User: Which surface of the bacterial DUF86 domain-containing protein does this 64-residue minibinder cover?

Target: MPFDRTSGHLQDILAQITLAEEFLGELAPEEFAADILRLYAVVRCLEIISEASRRLDENLKSRHPEIDWRAVAGAGNVYRHSYERVLAKEIWKTVKLALPTLRTAVMSEPSS

Starting binder: SQEERNKIFKEFAKYIDDKDKEGFLKAVEKYKKYYDENKPLFELIGKILEVFDPELYEEFKKAL

Modelled complex:
Amino acid sequence: MPFDRTSGHLQDILAQITLAEEFLGELAPEEFAADILRLYAVVRCLEIISEASRRLDENLKSRHPEIDWRAVAGAGNVYRHSYERVLAKEIWKTVKLALPTLRTAVMSEPSS
Amino acid sequence: SQEERNKIFKEFAKYIDDKDKEGFLKAVEKYKKYYDENKPLFELIGKILEVFDPELYEEFKKAL
Repeated sequence: MPFDRTSGHLQDILAQITLAEEFLGELAPEEFAADILRLYAVVRCLEIISEASRRLDENLKSRHPEIDWRAVAGAGNVYRHSYERVLAKEIWKTVKLALPTLRTAVMSEPSS
Repeated sequence: SQEERNKIFKEFAKYIDDKDKEGFLKAVEKYKKYYDENKPLFELIGKILEVFDPELYEEFKKAL
């Protein structure tokens, strides 16, 4: 049988978390909101994270109740207006406050 | 200024999102005379392309 594709989805999530953090850099929320290039890049990372998360095994998700998987899966749709300054602060908070917890969960899985 | 960089990038972003290679390359030609004055902008555009559209990234490098 072909092997489970969960490993590839976990690797995608981990890589995109790292890239989102790099694109955000050291910018304060106001600086981030004003820099539509970096905002664009981070939103693209979040879209990929959301899609990969929707393809994860339900048993895997149940092992990590600390992650709001519904919120992760929906984040890409919420931010698809990628240049709106009103959402930039929420995107900044997602990268700074939510992504580290997701990274820890992903890294704890053996196929990551 | 950041406002000027945003304006330039909005044009590039349109072509990147639309997969309009011809439009993208015309925009590169239009703005490349400002490359030395705006090096960080062009470097960040390049990084975005390298990550999200590697094929267009190669064309971007050739055009500069």

Advisor: It covers a mostly helical patch, where the target's Leu19, Phe23, Ile36, Leu37 and Tyr40 form a hydrophobic surface bordered by charged residues. The binder meets it with helices 1 and 3. Every structure and binding effect described here is computed, not measured. Each design is compared with the template, the best binder so far.

User: What do N6L and I16Y do together in helix 1?

Advisor: They are predicted to be strongly deleterious. The binder's Asn6 hydrogen-bonds to the backbone of target Ala34 and Ile36, while its Ile16 grazes target Tyr40. The mutant cannot be placed reliably. Leucine's side chain cannot form those bonds, but either mutation could be responsible.

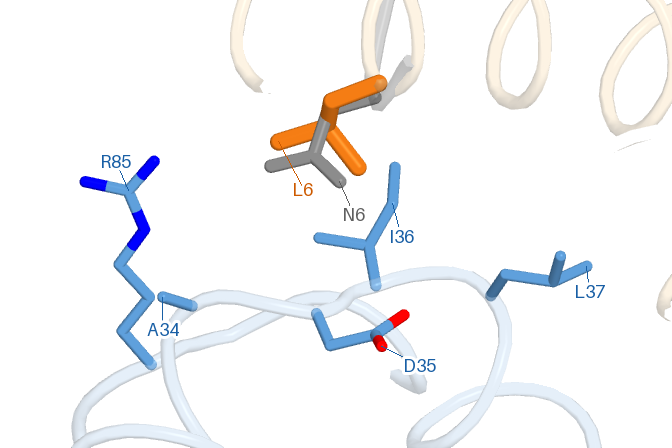
N6L near target Ala34 and Ile36, with the old side chain gray, the new one orange and target residues blue. Throughout, dashed lines are the polar contacts of just the one model drawn; a bond that most other predictions lack is treated as absent in the text.

User: What about F9Y, in the same helix?

Advisor: The prediction is deleterious. Binder Phe9 rests against target Ile36, Leu37 and Tyr40. Tyrosine loses the Tyr40 contact, and hydrogen bonds from binder Asn6 to Ile36 and binder Asp17 to Tyr40 disappear. The added hydroxyl may shift the helix.

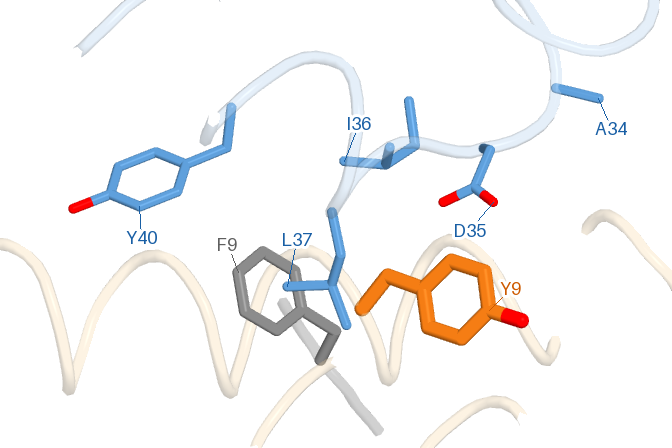
F9Y beside target Ile36, Leu37 and Tyr40.

User: And K10Y, next door?

Advisor: It is also predicted to be deleterious. Tyrosine keeps the lysine's contact with target Ile36 and adds target Tyr83, so the contacts do not explain the decline.

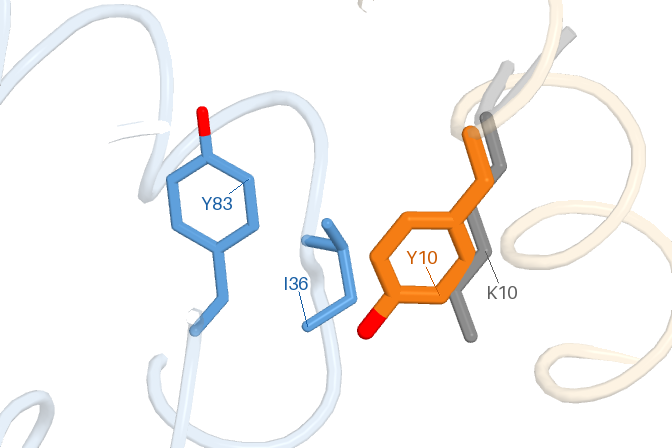
K10Y with target Ile36 and Tyr83.

User: How does A13S fare?

Advisor: A strongly deleterious effect is predicted. Ala13, in binder helix 1, lies against target Tyr40, and serine leaves the binding mode uncertain. A hydroxyl may be costly to bury against that ring.

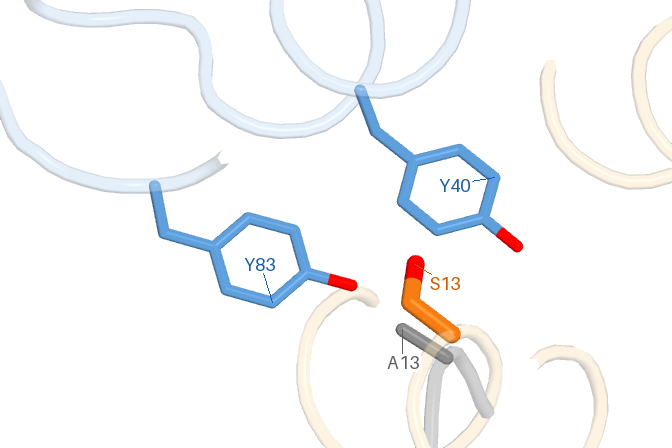
A13S near target Tyr40 and Tyr83.

User: What if N6F is paired with L44E in helix 3?

Advisor: That design is predicted to be strongly deleterious, with no dependable placement. Phenylalanine lacks the hydrogen-bonding amide of binder Asn6. Glutamate puts a charge where binder Leu44 meets target Phe23, Leu37 and Arg38, a largely nonpolar setting. Their effects cannot be separated.

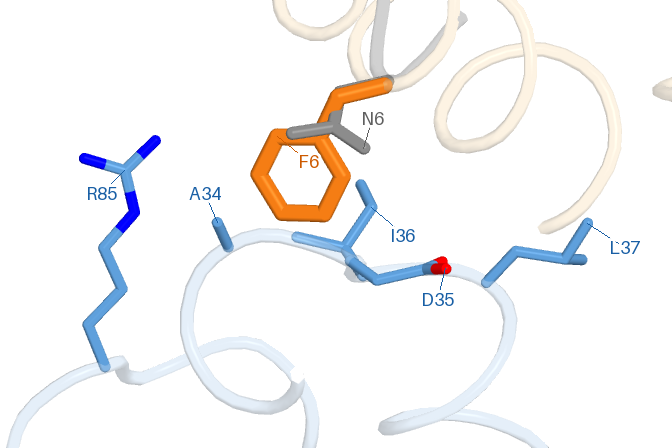
N6F near target Ala34, Ile36 and Leu37.

User: What is the effect of F52L, further along helix 3?

Advisor: The mutation is predicted to be strongly deleterious. Binder Phe52 sits among target Phe23, Arg44, Cys45 and Ile48, and with leucine the binder's placement is in doubt. The smaller side chain, though still hydrophobic, may fill this pocket less well than a flat ring.

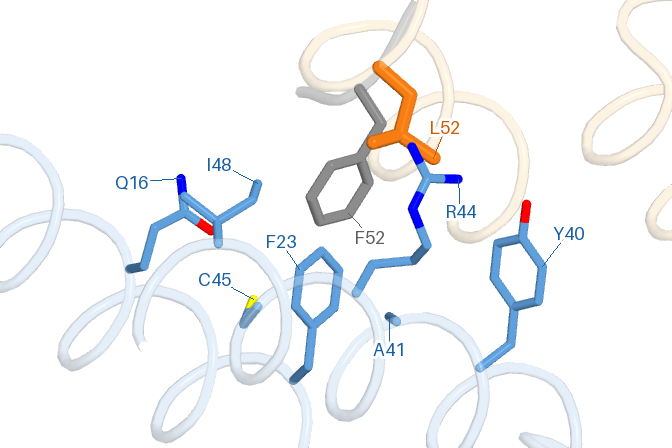
F52L among target Phe23, Arg44, Cys45 and Ile48.

User: And N6Y alone?

Advisor: This too is predicted to be strongly deleterious, and no clear complex emerges. Every replacement tried for binder Asn6 removes its amide, so its bonds to the target backbone probably matter, though the ring's bulk could also hurt.

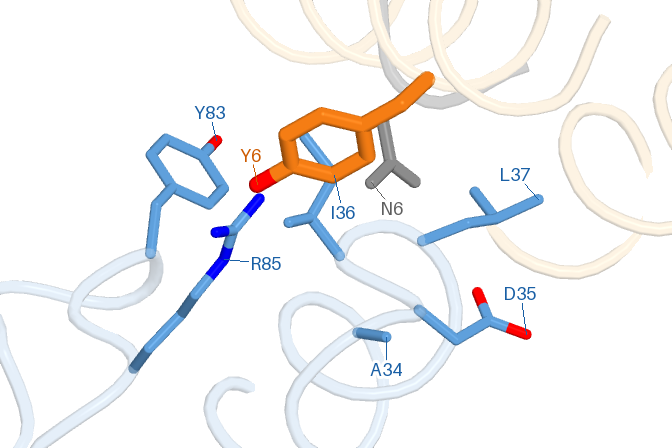
N6Y near target Ala34, Asp35 and Ile36.

User: What does R5S do?

Advisor: It is predicted to be beneficial and joins the template. Arg5, in binder helix 1, has no lasting target contact, whereas serine just brushes target Leu37. Meanwhile, binder Lys47 loses its salt bridge to target Glu22. These changes offer no clear reason for the gain.

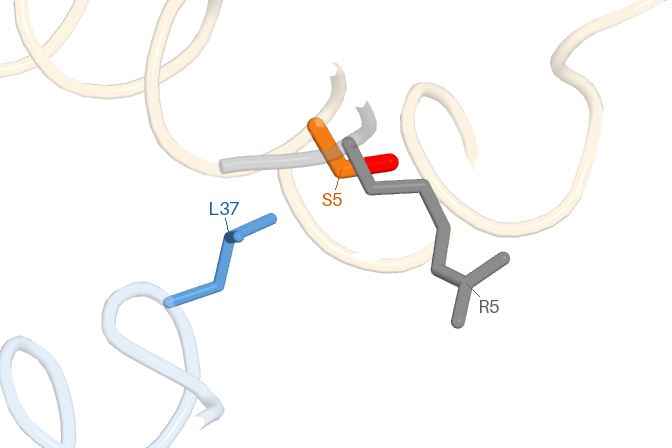
R5S beside target Leu37.

User: How about A13E?

Advisor: The prediction is strongly deleterious, without a trustworthy pose. Glutamate brings length and charge to the spot against target Tyr40. Together with serine's result, this suggests that binder position 13 needs something small and nonpolar.

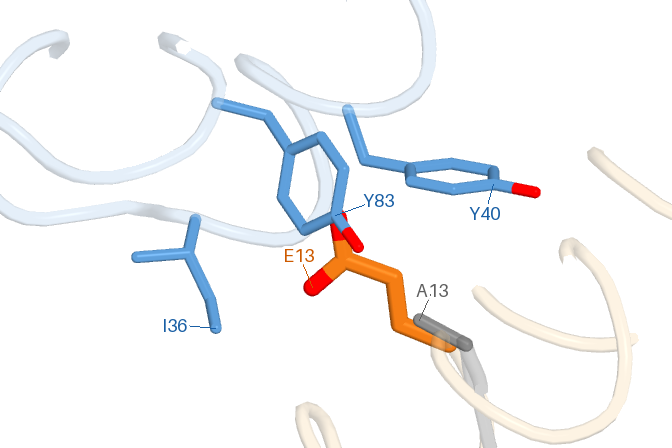
A13E near target Ile36, Tyr40 and Tyr83.

User: What happens with Q2N and I16Q in helix 1?

Advisor: Together they are predicted to be strongly deleterious. Binder Gln2 leans on target Asp35, and binder Ile16 skims target Tyr40, but the mutant's position is unresolved. Shorter reach at position 2 or lost hydrophobicity at 16 could be the cause.

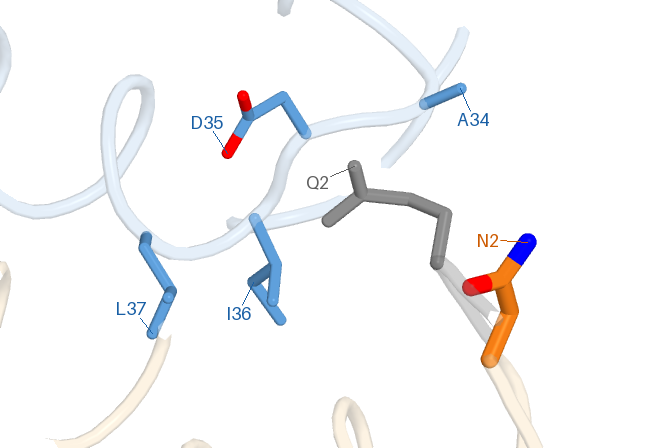
Q2N near target Asp35 and Ile36.

User: And P40E, in helix 3?

Advisor: It is predicted to be deleterious. The proline makes no persistent target contact, and glutamate scarcely reaches target Arg38. Elsewhere, binder Asp17 loses a salt bridge to target Arg44, although that need not be the cause.

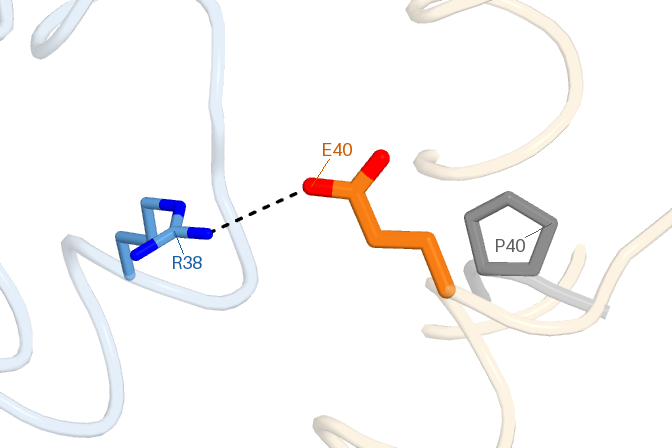
P40E with target Arg38.

User: What does F52Y do?

Advisor: A strongly deleterious effect is predicted. Binder Phe52 nestles among target Phe23, Ala41, Arg44, Cys45 and Ile48, and tyrosine yields no convincing fit. Given leucine's result, the pocket seems to favor an aromatic ring without a polar tip.

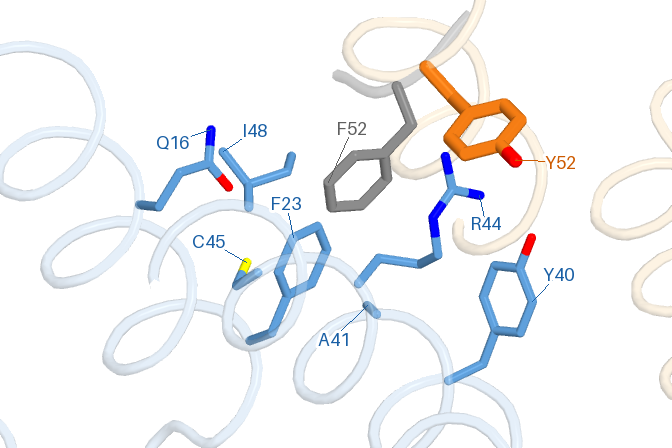
F52Y among target Phe23, Ala41, Arg44, Cys45 and Ile48.

User: What about K47A, also in helix 3?

Advisor: It is predicted to be strongly deleterious. The template's Lys47 lies against target Phe23, and with alanine the docking becomes uncertain. Its salt bridge is already absent in this template, so the loss of lysine's long hydrocarbon stem may be what matters.

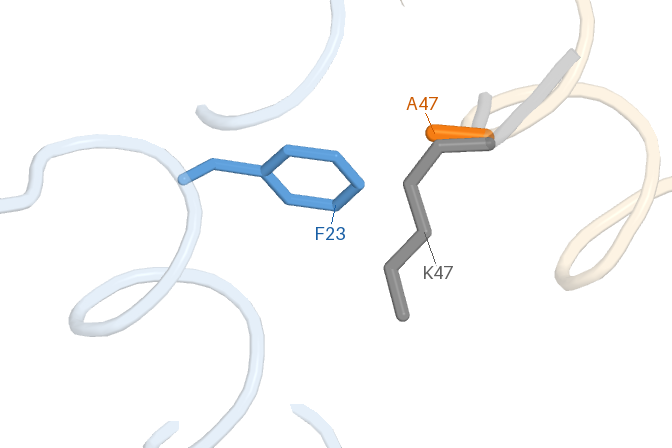
K47A beside target Phe23.

User: And V51N, a turn further along?

Advisor: This mutation is predicted to be beneficial, and the template now carries it with R5S. Asparagine keeps valine's contact with target Leu19, which binder Phe52 now also touches, while binder Asp17 loses its bridge to target Arg44. A small repacking around Phe52 might explain the gain.

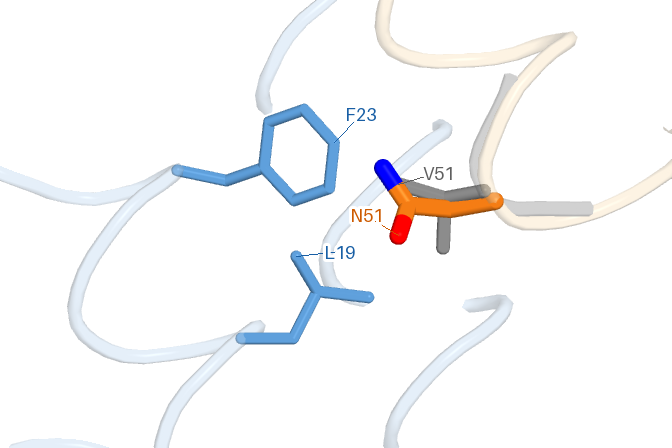
V51N with target Leu19 and Phe23.

User: How do F9W and D17W fare together in helix 1?

Advisor: The pair is predicted to be deleterious. Binder Trp9 keeps target Leu37 but trades Ile36 and Tyr40 for Asp35. Binder Trp17 replaces aspartate's hydrogen bonds to target Tyr40 and Tyr83 with packing against those residues, Leu39 and Ser82. Binder Asn6 loses its bonds to the target backbone, suggesting that the added bulk displaces the helix.

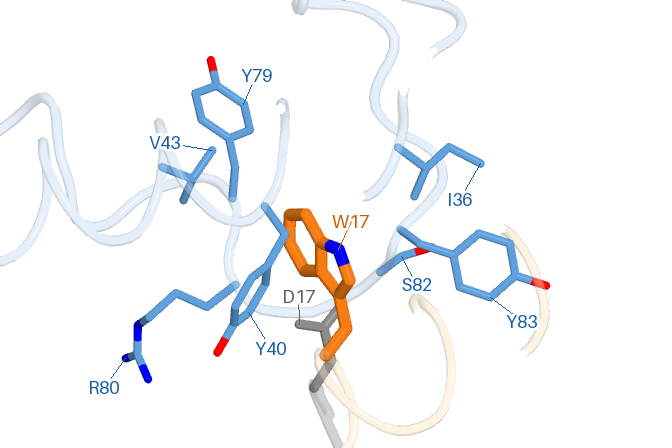
D17W near target Tyr40, Ser82 and Tyr83.

User: What about L41Y in helix 3?

Advisor: The prediction is strongly deleterious. Tyrosine touches target Leu37 as leucine does, and binder Ile45 joins it there. However, binder Phe9 leaves target Tyr40, and binder Asn6 loses its bond to target Ile36. The larger ring may disturb how helix 1 sits.

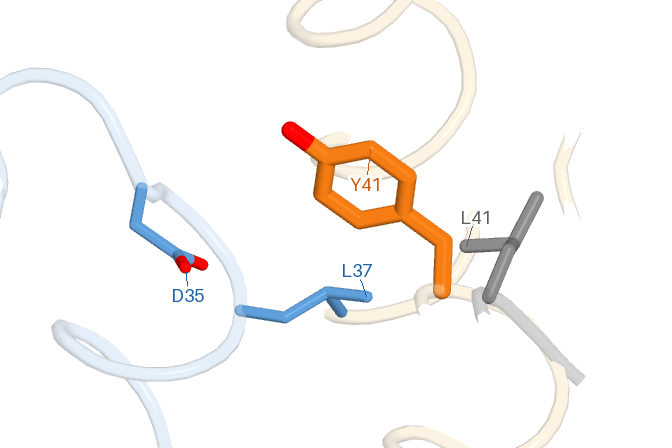
L41Y with target Asp35 and Leu37.

User: And D18N?

Advisor: It is predicted to be neutral, so the template stays. Neither side chain at this helix 1 position steadily touches the target, which may be why removing the charge matters little.

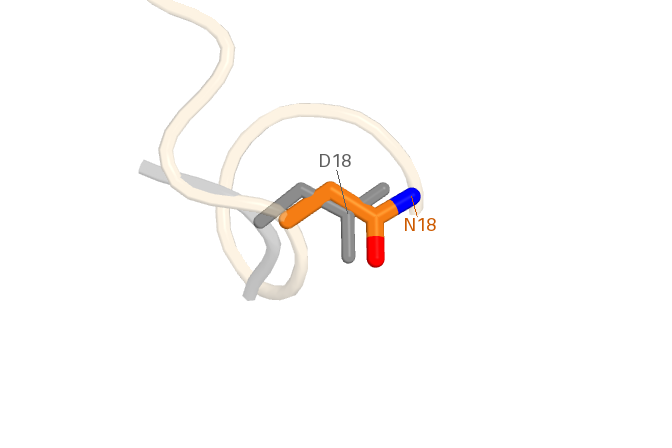
D18N, with no target residue close enough to draw.

User: What do Y15H and P40E do together?

Advisor: They are predicted to be beneficial, and both enter the template. Binder position 15, in helix 1, has no stable target contact before or after. Unlike proline, binder Glu40 forms a salt bridge with target Arg38, although some contacts go, including binder Phe52's with target Phe23. The charge pairing plausibly helps, but P40E alone is predicted to be deleterious on an earlier template, so neither mutation can take the credit.

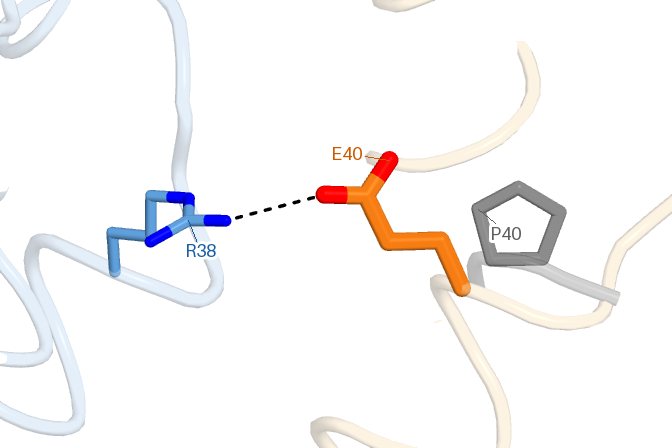
P40E beside target Arg38.

User: Which design is best overall?

Advisor: The one carrying R5S, Y15H, P40E and V51N. Relative to the start, the combination is predicted to be strongly beneficial, with a confidently modelled interface.

Final binder: SQEESNKIFKEFAKHIDDKDKEGFLKAVEKYKKYYDENKELFELIGKILENFDPELYEEFKKAL

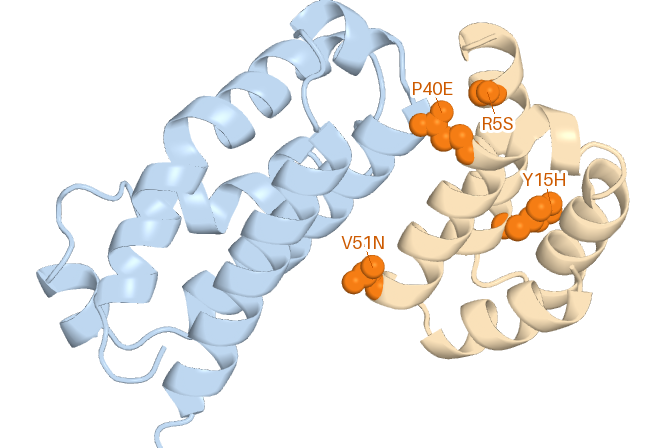
The final complex, with the target pale blue, the binder pale orange and the mutated side chains as orange spheres.

User: What does this target want from a binder?

Advisor: In binder helix 1, the predictions favor an amide at Asn6 to bond with the target backbone, an unsubstituted ring at Phe9, and a small, nonpolar Ala13 against target Tyr40, to which binder Asp17 hydrogen-bonds.

In helix 3, they favor hydrophobic Leu44 and Ile48 over target Leu37, a long Lys47 across target Phe23, and Phe52 against target Arg44, Cys45 and Ile48. Polar residues can suit the margins, with asparagine at binder position 51 and, depending on context, glutamate at 40 facing target Arg38.

They disfavor polarity at binder position 13, shortening Lys47, replacing Asn6 or Phe52, and tyrosine at 9, 10 or 41. Added contacts alone do not ensure better predicted binding, especially when they come at the expense of Asn6's hydrogen bonds.